Designing a nanobody against an XRE family transcriptional regulator

The target is an XRE family transcriptional regulator from Bacillales, possibly a single domain of it: MIRSNLKAIADEAGISISRLSAEINHGKETVRKMYNDDMERYPRELLDKLCKHFNCEPGDLIKFEKDE

The starting binder is a nanobody (VHH): QVQLQESGGGLVQPGSSLRLSCAASGFSIRYAYLHWVRQAPGKGPEWVSIIRPNEDSTNYATSVKGRFSISRDNPSKTLYLQMNSLRPEDSAVYYCARQRASDDYDYTDLDSLDYRGQGTQVTVSS

Co-folded model of the target and the binder:
Amino acid sequence: MIRSNLKAIADEAGISISRLSAEINHGKETVRKMYNDDMERYPRELLDKLCKHFNCEPGDLIKFEKDE
Amino acid sequence: QVQLQESGGGLVQPGSSLRLSCAASGFSIRYAYLHWVRQAPGKGPEWVSIIRPNEDSTNYATSVKGRFSISRDNPSKTLYLQMNSLRPEDSAVYYCARQRASDDYDYTDLDSLDYRGQGTQVTVSS
């Protein structure tokens, strides 16, 4: 299953959903959904903004976890 | 354990340059928001600068803008502050800090920072 890794990154960074939303200029509700792994579709624009902001790759933001 | 260890301070003349270092241990700085803060004797702490995980994304206090430059080297877990054109008013103990989790919107809010070191003394005397 594909899982969001945004919570782990944001928690390590010490940044809240509200502040991250402001820092990347993206809707707070959308950022919250990704943070909570409650996002069925990952917008290209959101992934681009997060990668630029965190200086990372899309594979750092979303992970494939084996179902067992 | 998480540690931030400042170094590079000293006694210098006005107009001199210094480079401060902050060595991190016990955590990765890859995604950290990192700050410099300073405190002069008998004064409250003053926010100096922030660098974000994207190292090109920085801000400075107006009192140091154009003279100070913050940078980071994630492989060596090190934060730097290049201080140029030093003035007597820059004399202080300098601390590095990481951002703590909070809903605080103001990145200059000192209460949102996690300090772990003893700081490094910078003294600029005429």

The site includes the target's nonpolar I9, A13, I15 and F54, loop backbone around G14, and charged R19, E23 and D60. Residues are numbered sequentially along each chain, not by an antibody scheme. The structures and the effect of every mutation are computed, not measured. Each mutant is made from and compared with the running best, initially the starting binder.

1. Problem: Binder Y31, in CDR1, rests against target I9, A13 and F54. What verdict would you predict for Y31V? Solution: Unfavourable; predicted binding falls sharply. No reliable pose emerges, perhaps because valine is too short to cover this nonpolar patch.

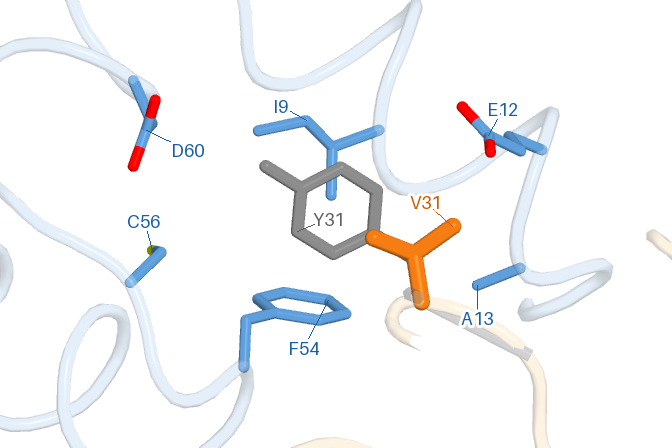
Y31V overlaid on the earlier pose, with the old side chain gray, the new one orange, and target residues including I9, A13 and F54 blue. Dashes in these pictures mark polar contacts in a single prediction; only those that persist from model to model count as bonds in the text.

2. Problem: Binder E55, in CDR2, has no consistent target contact. True or false: E55P would cost some predicted binding. Solution: False; predicted binding improves, and the mutant becomes the running best. P55 only grazes target N55, so the gain may come from stiffening the loop or removing a charge.

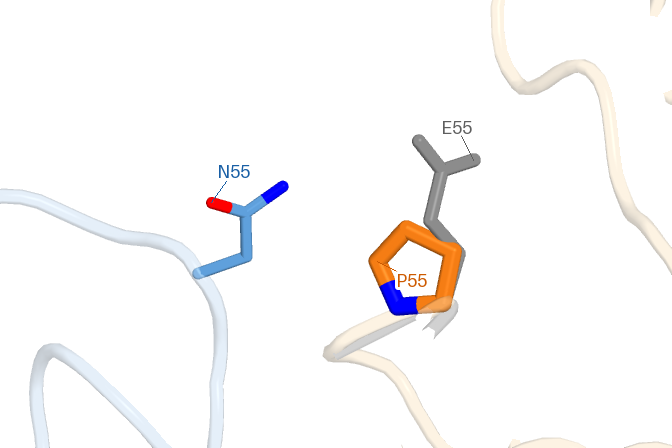
E55P with target N55.

3. Problem: Binder Y31 covers target I9, A13 and F54, binder N54 hydrogen-bonds to the backbone of target K52 and H53, and binder Y105 grazes target R19. Is Y31F/N54P/Y105G worth synthesizing for tighter binding? Solution: No, it is predicted to bind far worse. Its placement is uncertain. Proline lacks asparagine's side-chain amide and backbone NH, making N54P a suspect, but no mutation is isolated.

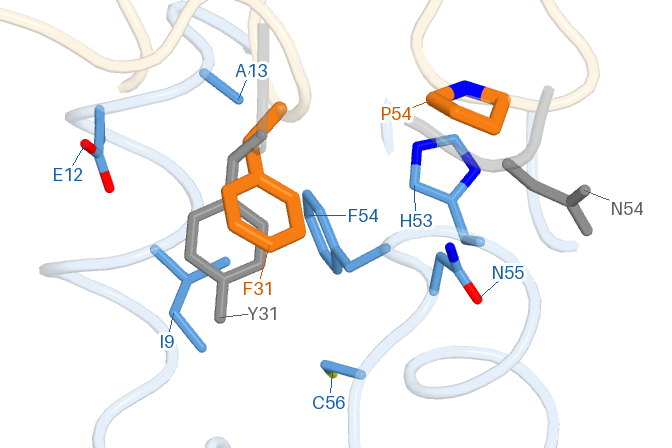
Y31F and N54P with target I9, A13, H53 and F54.

4. Problem: Binder Y31 covers the nonpolar patch, binder Y33 meets target A13, I15 and H53, and binder Y107 brushes target R19 and E23. What verdict would you predict for Y31I/Y33V/Y107I? Solution: Unfavourable; modelled binding drops steeply. There is no dependable pose. Losing both CDR1 rings, along with Y33's hydrogen bond to target H53, is a plausible cause.

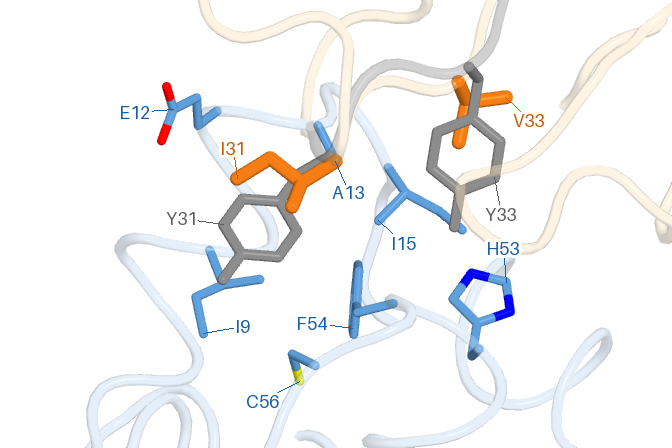
Y31I and Y33V with target I9, A13, I15 and H53.

5. Problem: Binder Y31 and N54 engage the target as before, while binder A101, in CDR3, lies against target G14 and bonds to its backbone. True or false: Y31F/N54P/A101Y would cost some predicted binding. Solution: True, and the predicted loss is large. The binder cannot be placed with confidence. Y31F and N54P recur from mutant 3, so either could be responsible.

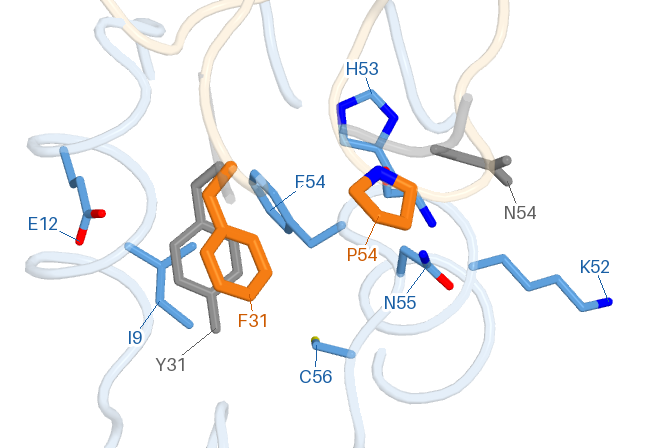
Y31F and N54P overlaid on the earlier pose, with target I9, K52, H53 and F54.

6. Problem: Binder S28, in CDR1, lightly touches target E12. Is S28N worth synthesizing for tighter binding? Solution: No, it is expected to bind worse. N28 presses against target E12 and hydrogen-bonds to it through both backbone and side chain, so the contacts do not explain the loss.

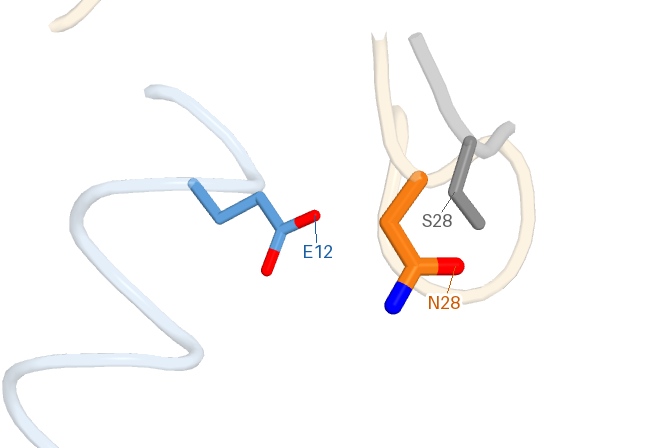
S28N with target E12.

7. Problem: Binder Y31 covers target I9, A13 and F54, binder A101 bonds to target G14, and binder Y105 grazes target R19. What verdict would you predict for Y31F/A101Y/Y105S? Solution: Favourable; predicted binding goes up, and all three mutations carry forward. F31 keeps target I9 and F54, while Y101 and S105 merely brush target G14 and R19, respectively. These contacts leave the gain unexplained. The result does point to N54P as the likely liability in mutants 3 and 5.

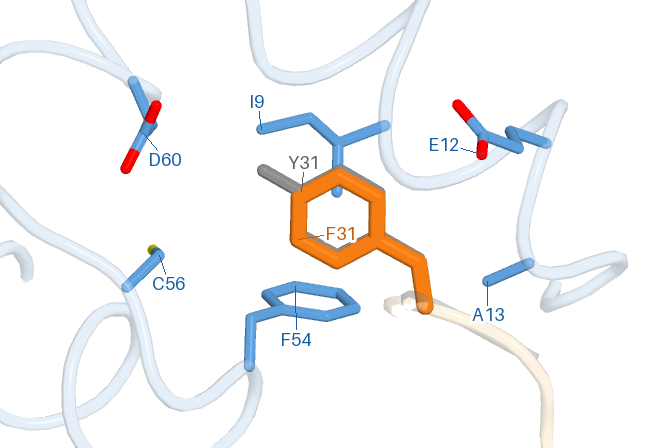
Y31F with target I9, E12, A13 and F54.

8. Problem: Binder P53, in CDR2, sits against target F54. True or false: P53L would cost some predicted binding. Solution: True; much of the modelled binding is lost. No trustworthy pose remains. Leucine may crowd target F54 or relax a turn that proline holds in shape.

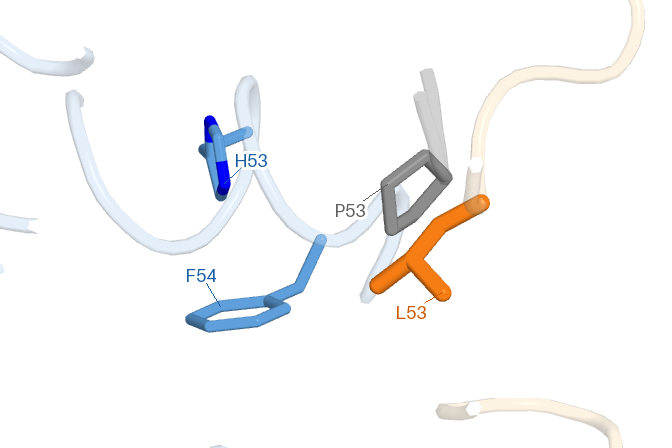
P53L with target H53 and F54.

9. Problem: Binder F31 contacts target I9 and F54, binder N54 bonds to target K52 and H53, and binder Q99 skims target A13 and G14. Is F31Y/N54D/Q99E worth synthesizing for tighter binding? Solution: No, predicted binding is far worse. The pose is unresolved. Tyrosine at binder position 31 is tolerated in earlier designs, so the acids are likelier causes. Aspartate's side chain, notably, cannot donate a hydrogen bond to a backbone carbonyl.

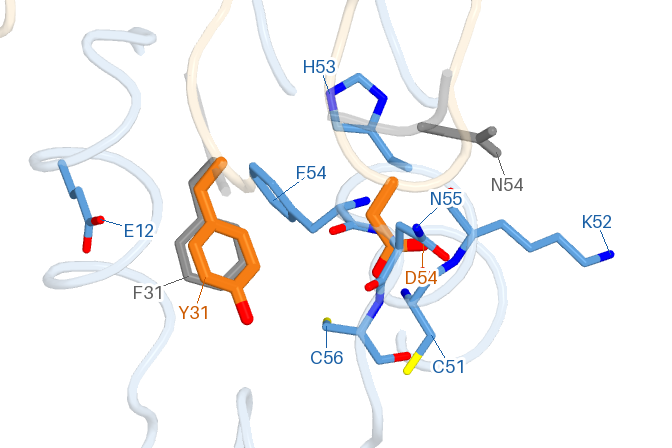
F31Y and N54D overlaid on the earlier pose, with target E12, K52, H53 and F54.

10. Problem: Binder Q99, in CDR3, only skims target A13 and G14. What verdict would you predict for Q99G? Solution: Favourable; computed binding rises, giving a new running best. G99 touches just as lightly, but binder Y101 gains backbone-to-backbone hydrogen bonds with target G14 and S16 and settles against target I15. Glycine probably gives the loop room or flexibility to seat itself.

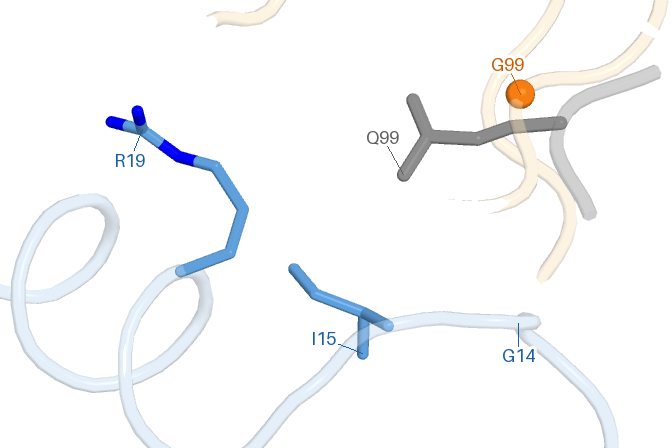
Q99G with target G14, I15 and R19.

11. Problem: Binder R30 forms a salt bridge with target D60, binder Y33 meets target A13, I15 and H53, and binder N54 bonds to target K52 and H53. True or false: R30K/Y33R/N54K would cost some predicted binding. Solution: True; the expected loss is severe. No convincing pose appears. Long, positive side chains may suit neither the nonpolar surface nor the close backbone bonding, though the effects cannot be separated.

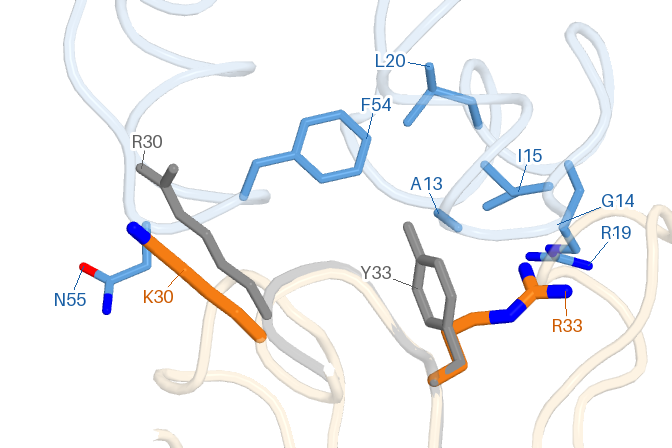
Y33R and R30K overlaid on the earlier pose, with target A13, I15, R19 and F54.

12. Problem: Binder Y101 pairs with the backbone of target G14 and S16 and leans on target I15 and R19. Is Y101S worth synthesizing for tighter binding? Solution: No, it is predicted to bind much worse. S101 keeps only the G14 bond, and binder D106 loses its salt bridge to target R19. Although earlier designs manage with alanine here, the ring now appears to brace CDR3.

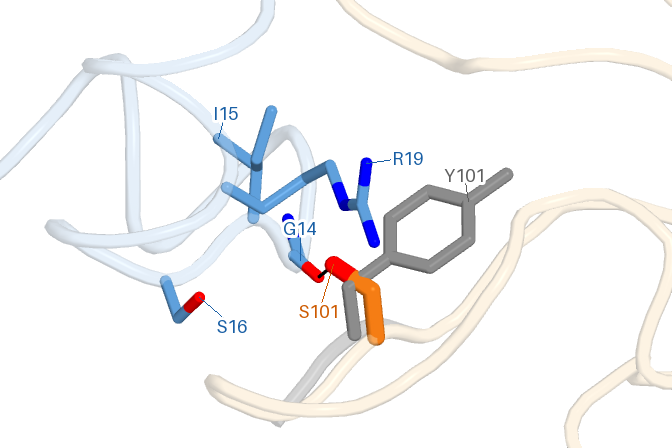
Y101S with target G14, I15, S16 and R19.

13. Problem: Binder D103 hydrogen-bonds to target S16 and S18, binder D106 pairs with target R19, and binder Y107 brushes target R19 and E23. What verdict would you predict for D103I/D106N/Y107N? Solution: Unfavourable; predicted binding goes down. I103 only grazes target S16, neither asparagine holds a contact, and binder S105 loses its backbone bond to target R19. Binder D109 takes over the salt bridge and binder P55 meets target N55, apparently without making up for the lost polar contacts.

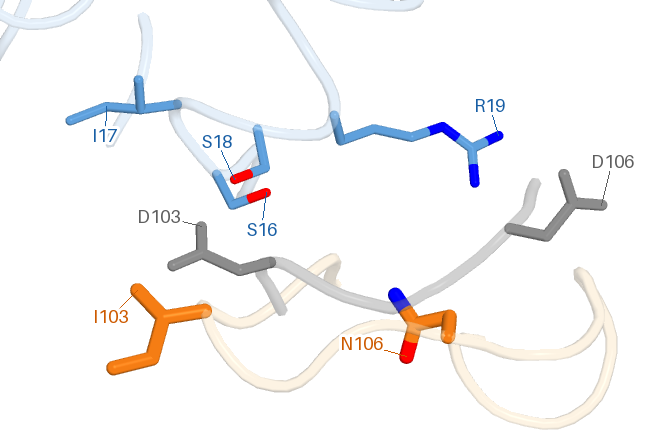
D103I and D106N with target S16, I17, S18 and R19.

14. Problem: Binder R52, in CDR2, lies against target E23 in a salt bridge. True or false: R52G would cost some predicted binding. Solution: True; modelled binding weakens. G52 makes no lasting contact, binder Y101 slips off target I15 and R19, and binder S102 loses its bond to target S16. The arginine may therefore help position CDR3 too.

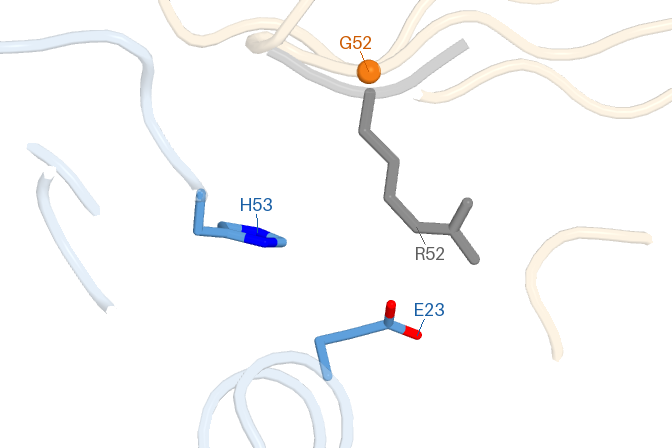
R52G with target E23 and H53.

15. Problem: Binder S102 hydrogen-bonds through its backbone to target S16. Is S102T worth synthesizing for tighter binding? Solution: Probably not; predicted binding looks unchanged, and serine stays. T102 only brushes target S16, suggesting that this bond is dispensable.

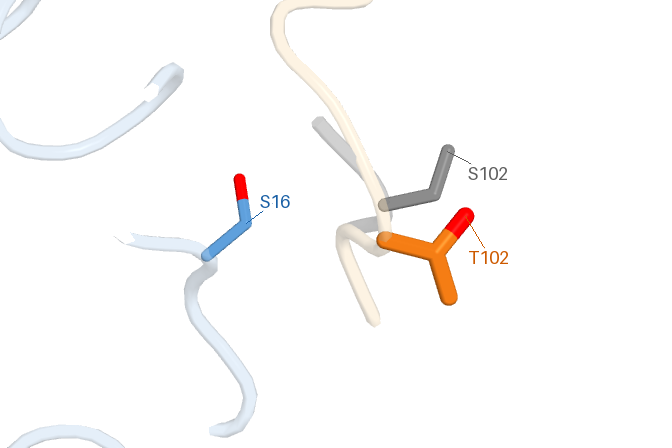
S102T with target S16.

16. Problem: Binder S112, in CDR3, has no regular target contact. What verdict would you predict for S112N? Solution: Neutral; computed binding is flat, and the mutation is not kept. N112 also stays clear. Binder S102 and D103 lose contacts with target S16 and S18, perhaps offset by those binder D104 gains with target S18 and R19.

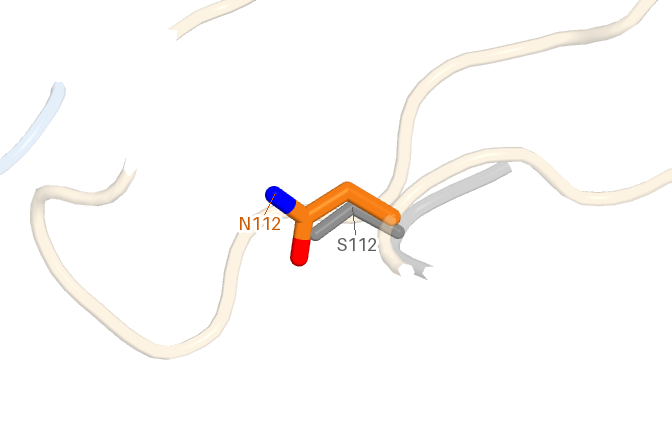
S112N, with no target residue near enough to draw.

17. Problem: Binder Y33 meets target A13, I15 and H53, binder G99 skims target A13 and G14, and binder R100 contacts target G14 and the E12 backbone. True or false: Y33K/G99L/R100Y would cost some predicted binding. Solution: True; predicted binding falls a long way. The pose shifts. K33 pairs with target E23 but approaches the like-charged target R19, L99 grazes target G14 and R19, and Y100 loses hold. Binder F31 and R52 also lose packing. Charge repulsion, the missing ring at position 33 and bulk at position 99 may all contribute.

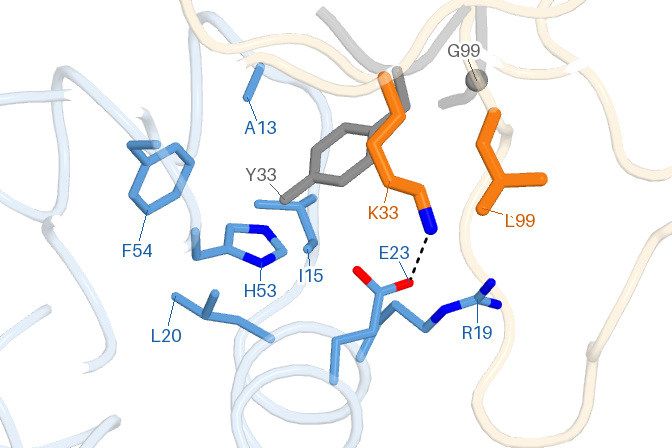
Y33K and G99L with target A13, I15, R19, E23 and H53.

The overall best is mutant 10, which carries Y31F, E55P, Q99G, A101Y and Y105S and is predicted to bind far better than the start, with a confidently modelled interface: QVQLQESGGGLVQPGSSLRLSCAASGFSIRFAYLHWVRQAPGKGPEWVSIIRPNPDSTNYATSVKGRFSISRDNPSKTLYLQMNSLRPEDSAVYYCARGRYSDDSDYTDLDSLDYRGQGTQVTVSS

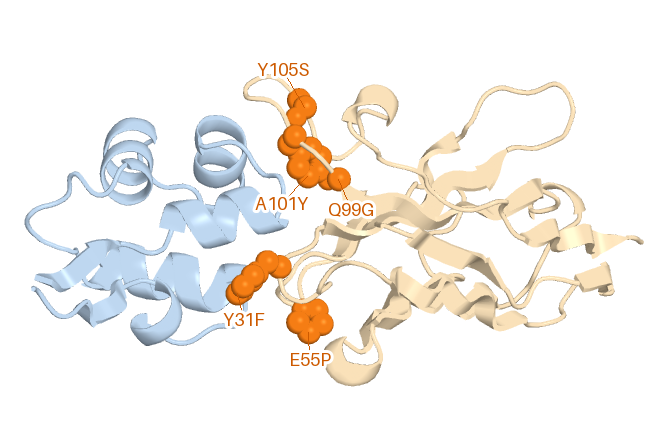
The final complex, with the target pale blue, the binder pale orange, and side chains that differ from the start as orange spheres.

In CDR1, the predictions favour aromatic residues: a ring at binder position 31 over target I9, A13 and F54, and tyrosine at position 33 against target I15 and H53. Binder R30 pairs with target D60, though it is never tested alone. In CDR2, they favour R52 opposite target E23, P53 against target F54, the N54 amide for the target backbone at K52, and proline at binder position 55.

In CDR3, they favour glycine at position 99 and tyrosine at 101, which lies along target G14 to S16. Aspartates at binder positions 103 and 106 appear to suit target S16, S18 and R19. The predictions discourage shrinking binder positions 31, 52 or 101, leucine at 53 and asparagine at 28. On the weaker evidence of combined mutations, they also discourage positive charge at 33, proline or charge at 54, and bulk at 99.